# Antibody recognition of a cold shock protein

The target is a CspA-family cold shock protein from Aerococcus: MRQYYGIVDSYDEKKGFGFISLPDFPFEEDVFVHASAIQATGQEALIPEQAVRFSIVEGHSGPQAVNVQNDD

The starting antibody Fv has the sequences: VH: QVQLQQSGAEVKKPGSSVKVSCKASGGTFSDATISWVRQAPGQGLEWMGGIIVEYDFTNYAQKFQGRVTITADESTSTAYMELSSLRSEDTAVYYCAQQEEDSLALAYWGKGTLVTVSS VL: SYVLTQPPSASGTPGQRVAISCSGSNSNLGKKDVHWYQQLPGAAPKLLIYSDNERASGVPDRFSGSNSGTSASLAISRLQSEDEADYYCAADDVSQGPAVFGGGTKVTVL

Co-folded model of the target and the binder:
């Protein structure tokens, strides 16, 4: 799968979802991410401003992040 | 105060499908996260899956992946759970439940829908 | 996958204290919010305790919860006949998706 570089724009730890911006594609809308897509070992939540690598799949209501990993 | 009204009991044959409805009132349905939980006779609670209504995001328990479909209709404030390829062990009471706004706790529960699968 | 283990039964006489344990399959239960549900005979489950130790609206103060990090506990003090029910713990699993329920504990009031 193609990987994208992203920056976490928002993440709600209680609800377990948020949005990832695509700095390399500034006209594209933020990508939805659910906690179930996070692969990072030892990290159960994303943090605003966190750099990530991830792939995108088309969900019923738009693009969704999968295989989200920290991009230290 | 959120109230959840579920559809009535159903009797189904093995191999068929069932679709249970859950109509919400008293809250803002677009903000809701709705879970489906089943309970076989004499058994415990088993989470099947859920939907984050605003984003139409579904997440299913591994056991039900491929057989369960959860949907929501914002115009009627109704969530649906469809279970296909029914077997006798799918005989259970099926509950819908809604999370609190700021918690994963299931604060509001429907009364349950008995689905009986018999040949 | 994460598993929650509860004793299958517990009992007490009116006025006694009954405690129900909820043990996780690893030591990370303290990093999870634990919730407790009461299910009276023939009824739907009802949220009793959320976020380890917060009582839901209308729940008497004789119900209390705790999470020690390796196990969680529901305590019922001043046991009453109407407390005869099944009790389920559940843990949040925001990173893995599905909610996890314990197997349930049947409380009998003797």
């Amino acid at each position: 799968m193609r990987q994208y570089y992203g920056i976490v724009d928002s993440y709600d730890e209680k609800k377990g979802f948020g949005f990832i911006s695509l700095p390399d594609f500034p006209f594209e809308e933020d990508v939805f991410v659910h906690a179930s897509a996070i692969q990072a070992t030892g990290q159960e939540a994303l943090i605003p401003e966190q750099a990530v690598r991830f792939s995108i799949v088309e969900g019923h209501s738009g693009p969704q992040a999968v295989n989200v990993q920290n991009d230290d | 105060q959120v109230q959840l009204q579920q559809s009535g009991a159903e009797v189904k044959k093995p191999g068929s499908s069932v679709k249970v409805s859950c109509k919400a009132s008293g809250g803002t349905f677009s903000d809701a996260t709705i879970s489906w939980v089943r309970q076989a006779p004499g058994q415990g609670l088993e989470w099947m899956g859920g939907i984050i209504v605003e984003y139409d995001f579904t997440n299913y328990a591994q056991k039900f992946q491929g057989r369960v479909t959860i949907t929501a209709d914002e115009s009627t404030s109704t969530a649906y759970m469809e279970l296909s390829s029914l077997r006798s062990e799918d005989t259970a009471v099926y509950y819908c439940a809604q999370q609190e706004e700021d918690s994963l706790a299931l604060a509001y529960w429907g009364k349950g829908t008995l689905v009986t699968v018999s040949s | 996958s994460y598993v929650l283990t509860q004793p299958p039964s517990a009992s007490g006489t009116p006025g006694q204290r009954v405690a129900i344990s909820c043990s996780g399959s690893n030591s990370n239960l303290g990093k999870k919010d634990v919730h407790w549900y009461q299910q009276l005979p023939g009824a739907a489950p009802k949220l009793l305790i959320y976020s380890d130790n917060e009582r839901a609206s209308g729940v008497p103060d004789r119900f209390s919860g705790s999470n020690s990090g390796t196990s969680a506990s529901l305590a019922i003090s001043r046991l009453q006949s109407e407390d005869e029910a099944d009790y389920y713990c559940a843990a949040d699993d925001v990173s893995q998706g599905p909610a996890v329920f314990g197997g349930g504990t049947k409380v009998t009031v003797l």

The site centres on a β-sheet face bearing Phe17, Phe19, Phe32, His34 and Gln64. Around it lie loops carrying Lys14, Lys15, Ile38, Glu44 and His60, and a helical turn at Ala35 and Ser36. Initially, CDR-H2 covers the aromatic face.

Antibody residues carry H: or L: and are numbered sequentially along each chain; unprefixed residues are the target's. All structures and outcomes here are computed, not measured. Each round is compared with the baseline, the best design so far.

## Round 1

H:I52V, H:Y55F and L:V94W are introduced together. H:Ile52 rests on Phe17, H:Tyr55 lies against Phe17, Phe19 and Phe32, and L:Val94 skims the surface around Gly16 and Ala35. Predicted binding is essentially unchanged, and the baseline stays. Both heavy-chain replacements keep their partners, suggesting that the tyrosine hydroxyl is dispensable. L:Trp94 settles against Gly16, His34 and Ala35 without net benefit.

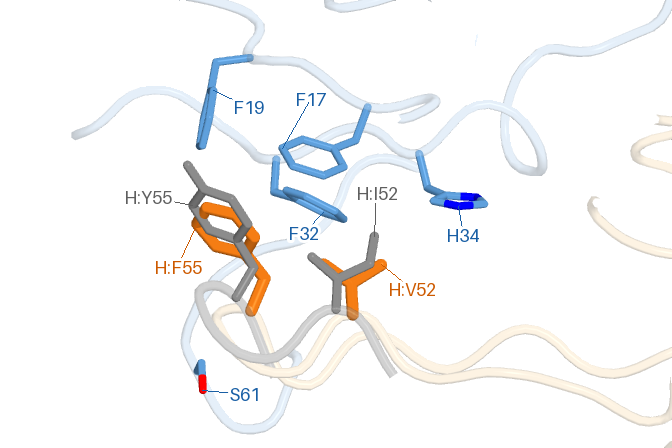
H:Y55F and H:I52V beside Phe17, Phe19 and Phe32, with old side chains gray, new ones orange and target residues blue. Each close-up shows one of several predicted models, with close polar atoms joined by dashes; the text follows the consensus of the predictions, so the two can differ.

## Round 2

H:Y55E and H:D56T replace the residues meeting the phenylalanines and His60, while L:G97F alters a glycine with no steady contact. The set is expected to hurt binding and is dropped. No reliable pose emerges, though a carboxylate is plausibly a poor partner for nonpolar rings.

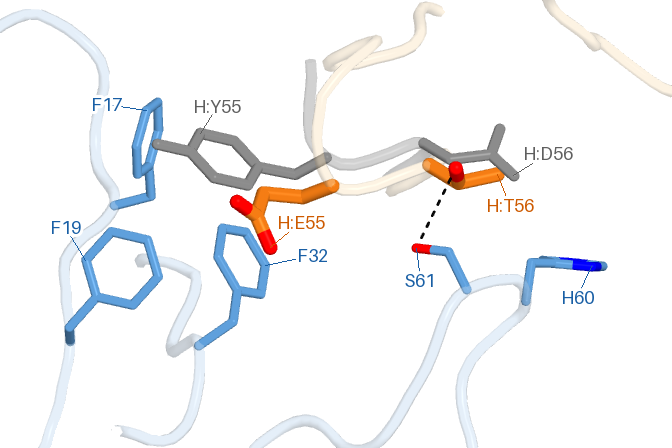
H:Y55E and H:D56T near Phe17, Phe19, Phe32 and His60.

## Round 3

H:Y55W enlarges the ring on the phenylalanine cluster. L:S95K changes a serine grazing Ala35 and Ser36, and L:G97R replaces the noncontacting glycine. Predicted binding is weaker, so none is kept. Crowding is conceivable, but without a dependable pose the cause remains open.

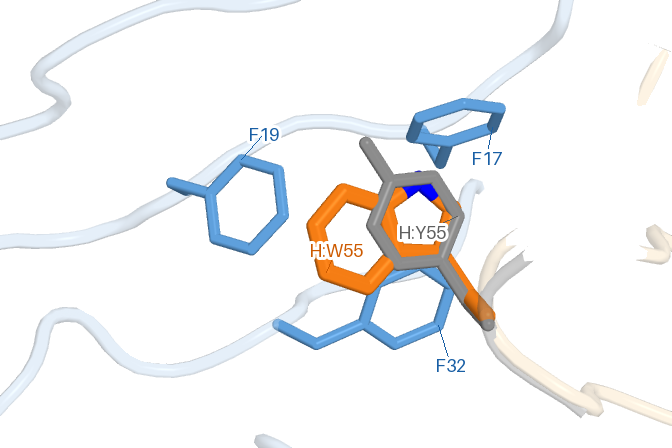
H:Y55W beside Phe17, Phe19 and Phe32.

## Round 4

H:Q99E charges a CDR-H3 glutamine that has no stable target contact. The mutant is predicted to bind more tightly and becomes the baseline. H:Glu99 forms a salt bridge with Lys15, which also gains backbone hydrogen bonds with H:Glu100 and H:Ser103 and contact with H:Leu104. The added charge apparently helps organize the loop around this lysine.

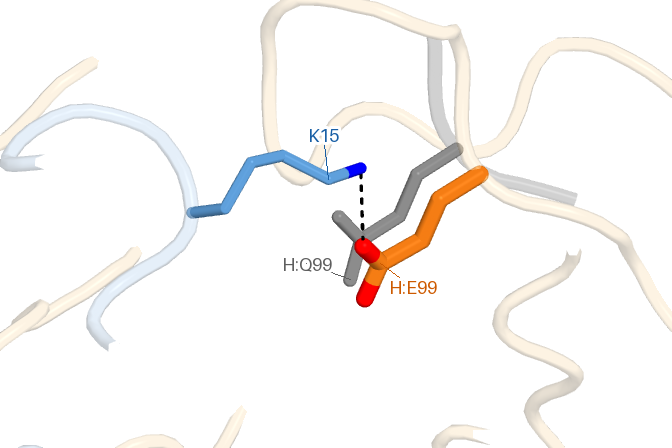
H:Q99E next to Lys15.

## Round 5

H:E101W, H:S103W and L:D33Y place aromatics beside the lysines. H:Glu101 brushes Lys15, H:Ser103 makes a backbone hydrogen bond with it, and L:Asp33 grazes Lys14. The combination is expected to reduce affinity sharply and is discarded. The pose is uncertain; added bulk and lost negative charge could both disfavor this basic patch.

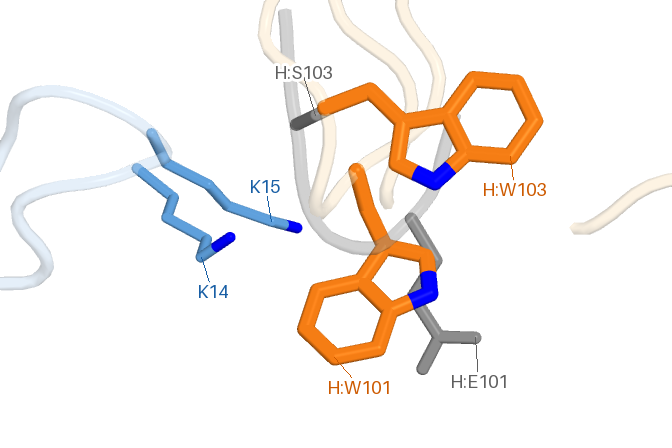
H:S103W and H:E101W near Lys14 and Lys15.

## Round 6

The mutations are H:E54L, H:D56P, H:D102V and H:L104A. H:Glu54 lacks a steady partner, H:Asp56 leans on His60, H:Asp102 skims both lysines, and H:Leu104 lies against Lys15. Predicted binding is weaker, and the baseline stands. H:Pro56 keeps His60 and adds a backbone hydrogen bond with Gln64, but H:Ala104 only brushes Lys14. Losing the leucine contact and several acidic groups may outweigh the gains.

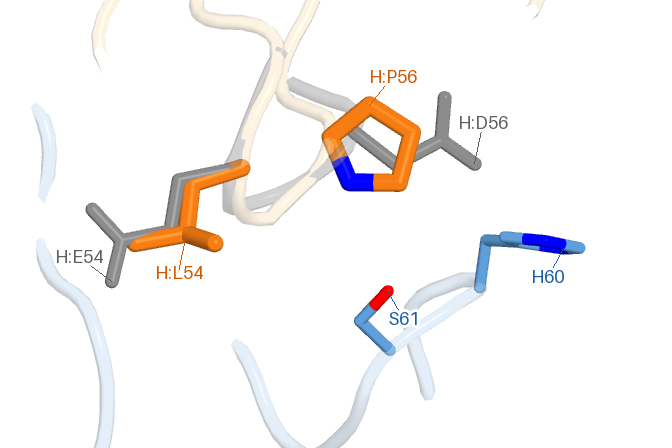
H:D56P and H:E54L beside His60 and Ser61.

## Round 7

H:I52T, H:D56E, H:N59T and H:E99T alter the contact with Phe17, the contact with His60, a light touch on His34 and the Lys15 salt bridge, respectively. This design is predicted to bind much more weakly and is set aside. No trustworthy pose results. Removing the carboxylate that helped in round 4 is a likely contributor.

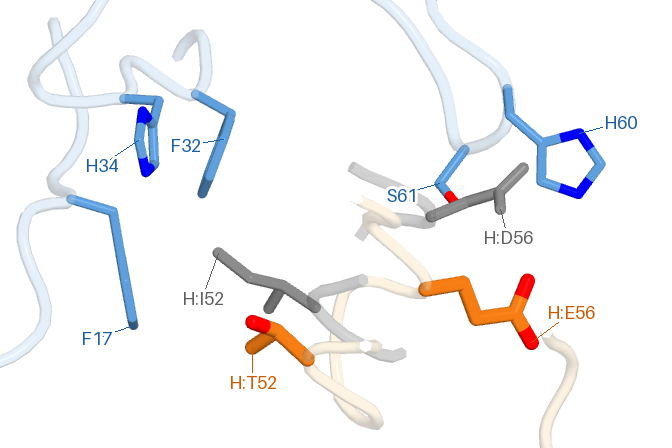
H:D56E and H:I52T near Phe17, Phe32 and His60.

## Round 8

L:V94L, L:S95K and L:P98G remodel CDR-L3, where L:Val94 skims Gly16 and Ala35, L:Ser95 rests against Glu44, and L:Pro98 has no regular partner. Together they are expected to enhance affinity, and all enter the baseline. L:Lys95 hydrogen-bonds to the Ile38 backbone, while L:Leu94 lightly covers a wider area. The long donor side chain may help, although it also appeared in round 3 and is not tested alone.

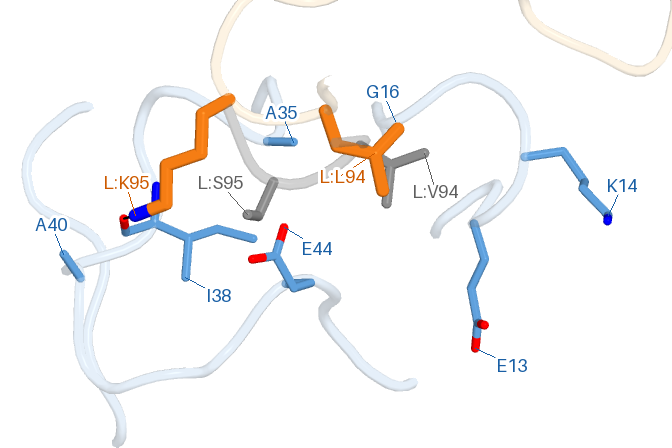
L:V94L and L:S95K near Gly16, Ala35, Ile38 and Glu44.

## Round 9

L:K95R changes the donor to Ile38, alongside H:T28S, L:K32Y and L:A99P at positions without steady contacts. Predicted binding is stronger, and all four are carried forward. L:Arg95 preserves the hydrogen bond, and the others still have no lasting partner. The contacts do not explain the gain, though proline might stiffen the loop.

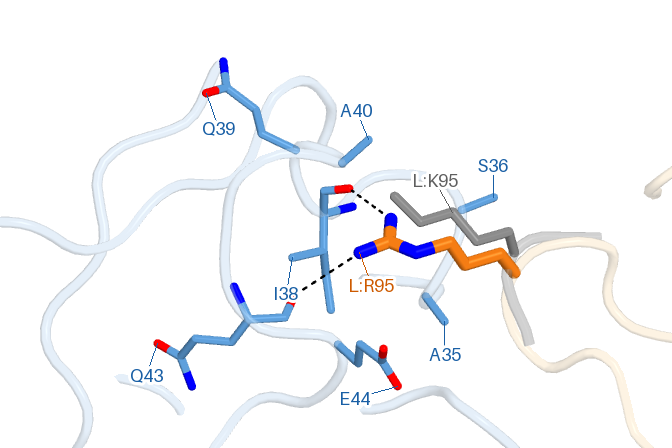
L:K95R beside Ser36, Ile38 and Ala40.

## Round 10

H:D56G, L:L94Y and L:G97A come next. H:Asp56 now hydrogen-bonds to His60, L:Leu94 skims the region around Gly16 and Ala35, and L:Gly97 brushes His34. The set is expected to hurt considerably and is not retained. L:Tyr94 rests on Ala35, but the His60 bond and the touch from L:97 disappear. Either change could contribute.

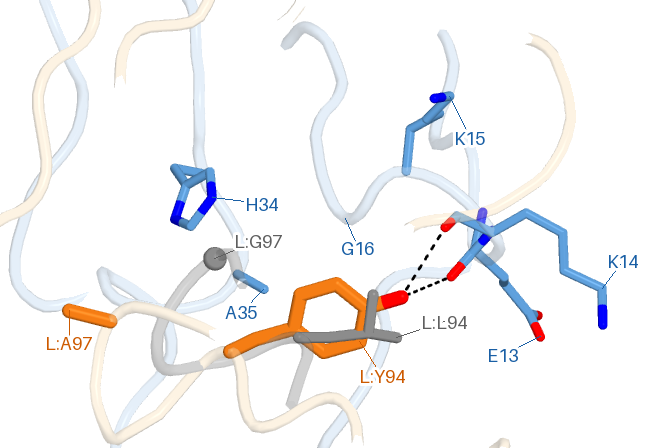
L:L94Y and L:G97A near Gly16, His34 and Ala35.

## Round 11

H:E100Y and H:D102Y replace acids that, respectively, make a backbone hydrogen bond with Lys15 and graze both lysines. L:R95Q replaces the Ile38 donor. The variant is predicted to bind more weakly, leaving the baseline in place. The tyrosines preserve those contacts, but L:Gln95 loses the Ile38 bond. Shorter reach and reduced charge complementarity are both plausible causes.

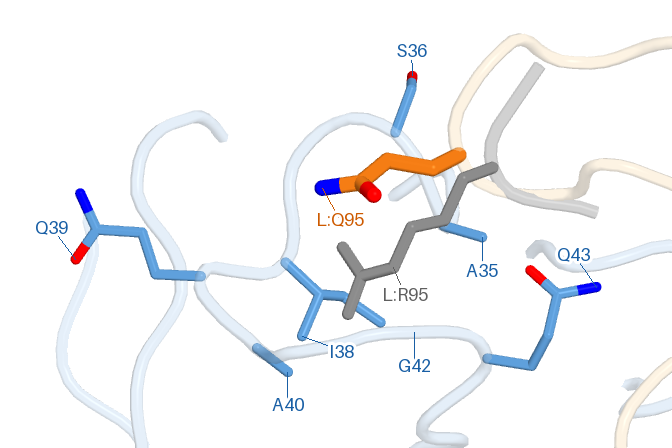
L:R95Q near Ser36, Ile38, Ala40 and Gln43.

## Round 12

L:G97A alone adds a methyl group to the glycine brushing His34. Predicted binding is far weaker, so glycine stays. The alanine has no steady contact, and H:Phe57 loses Gln64, although L:Arg95 gains Ala40. The loop may need a conformation or close approach that only glycine allows. This mutation could also account for much of the loss in round 10.

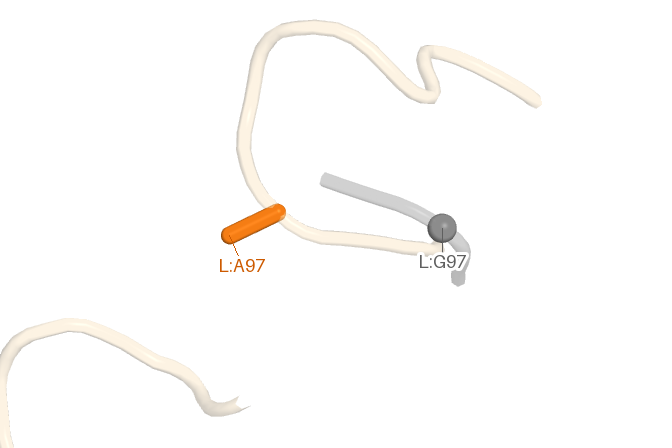
L:G97A, with the old binder laid onto the new pose and no target residue close enough to draw.

## Round 13

H:Y55T, L:D33E, L:R95G and L:G97Y alter the ring on the phenylalanines, a salt bridge now made with Lys14, the Ile38 donor and the glycine near His34. They are expected to reduce affinity greatly and are dropped. L:Glu33 keeps the bridge and L:Tyr97 meets His34 and Ser36, but H:Thr55 reaches only Phe32 and L:Gly95 loses contact. Those losses, with the glycine replacement, probably dominate.

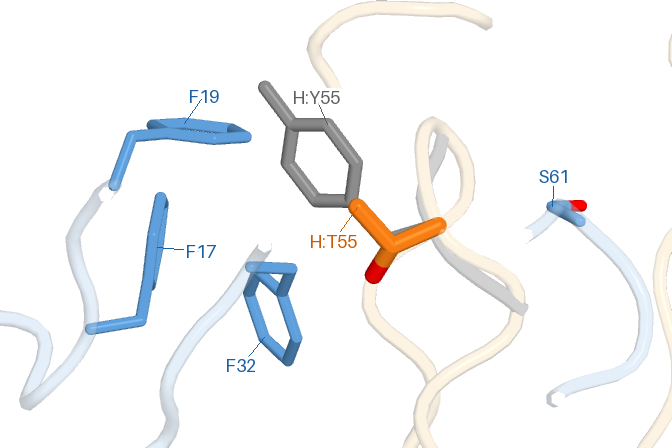
H:Y55T beside Phe17, Phe19 and Phe32.

## Round 14

H:L104P replaces the leucine lying against Lys15. This single mutation is predicted to bind far more weakly, and the leucine is retained. Proline contacts Lys14 instead. Like alanine in round 6, it is probably too short to cover the hydrocarbon stem of Lys15, and it may also distort the loop.

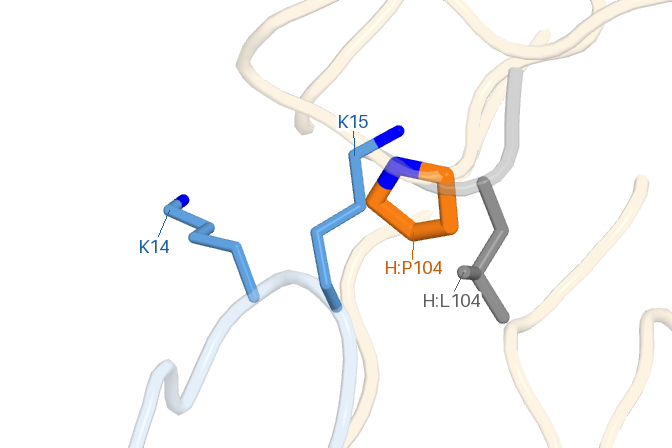
H:L104P next to Lys14 and Lys15.

## Round 15

H:Y55I changes the ring on the phenylalanine cluster, while H:E100L and H:S103D change residues with backbone hydrogen bonds to Lys15. Predicted binding is much weaker, and the baseline holds. Those bonds survive, and H:Asp103 adds a salt bridge with Lys14, but H:Ile55 meets only Phe32. Hydrophobicity alone seems unable to replace a broad, flat ring.

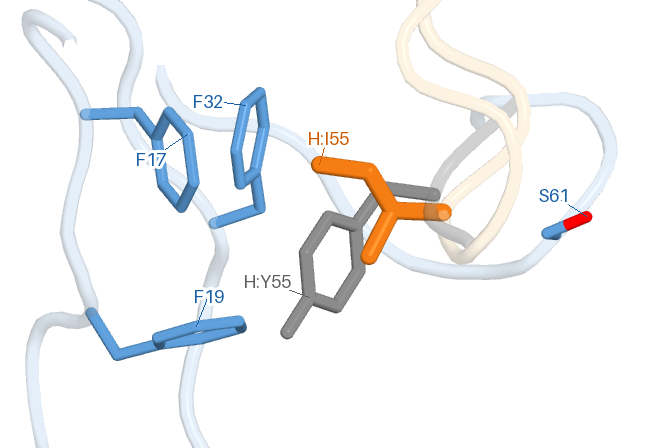
H:Y55I against Phe17, Phe19 and Phe32.

## Round 16

L:L94K and L:R95S replace the leucine skimming the lysine loop and the Ile38 donor, while L:D52N and L:P99A affect noncontacting positions. The set is expected to hurt substantially and is discarded. L:Ser95 only grazes Ser36. CDR-H3 also changes partners: H:Glu99, H:Glu100 and H:Ser103 release Lys15, and H:Glu101 bridges to it instead. A new positive charge near the target's lysines may encourage this rearrangement.

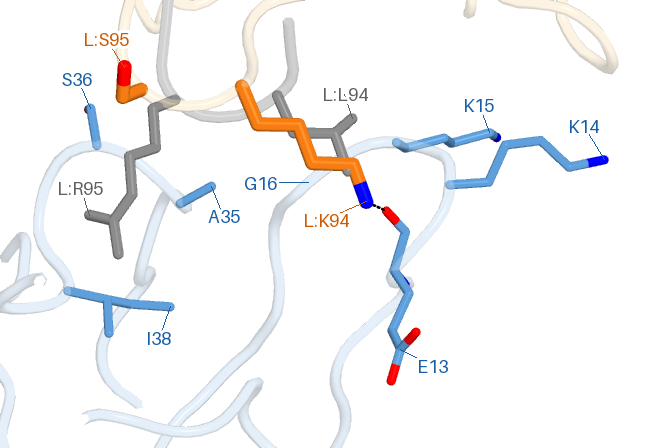
L:L94K and L:R95S near Lys14, Lys15, Ser36 and Ile38.

## The final design

The best design is the round 9 baseline: VH: QVQLQQSGAEVKKPGSSVKVSCKASGGSFSDATISWVRQAPGQGLEWMGGIIVEYDFTNYAQKFQGRVTITADESTSTAYMELSSLRSEDTAVYYCAQEEEDSLALAYWGKGTLVTVSS VL: SYVLTQPPSASGTPGQRVAISCSGSNSNLGKYDVHWYQQLPGAAPKLLIYSDNERASGVPDRFSGSNSGTSASLAISRLQSEDEADYYCAADDLRQGGPVFGGGTKVTVL

It carries H:T28S, H:Q99E, L:K32Y, L:V94L, L:S95R, L:P98G and L:A99P. Its modelled interface is confident, and it is predicted to bind far more tightly than the starting antibody.

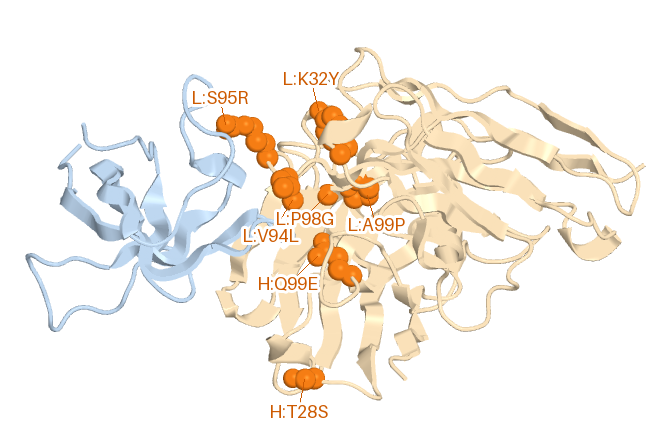
The final complex, with the target pale blue, the binder pale orange and side chains that differ from the start as orange spheres.

## What the target asks of a binder

On the aromatic face, the predictions favor tyrosine or phenylalanine at H:55, flanked by an aliphatic H:52 and by H:Phe57. H:Asp56 and H:Asn59 supply hydrogen bonds to His60 and His34. At the basic loop, they favor glutamate at H:99 and leucine at H:104 for Lys15, with an acid at L:33 for Lys14. At L:95, a long donor such as arginine or lysine reaches the Ile38 backbone.

The clearest changes to avoid, each tested alone, are alanine for L:Gly97 and proline for H:Leu104. Combined mutations also argue, less directly, against nonaromatic residues at H:55, shortening L:95, and trading acids near the lysines for bulky aromatics.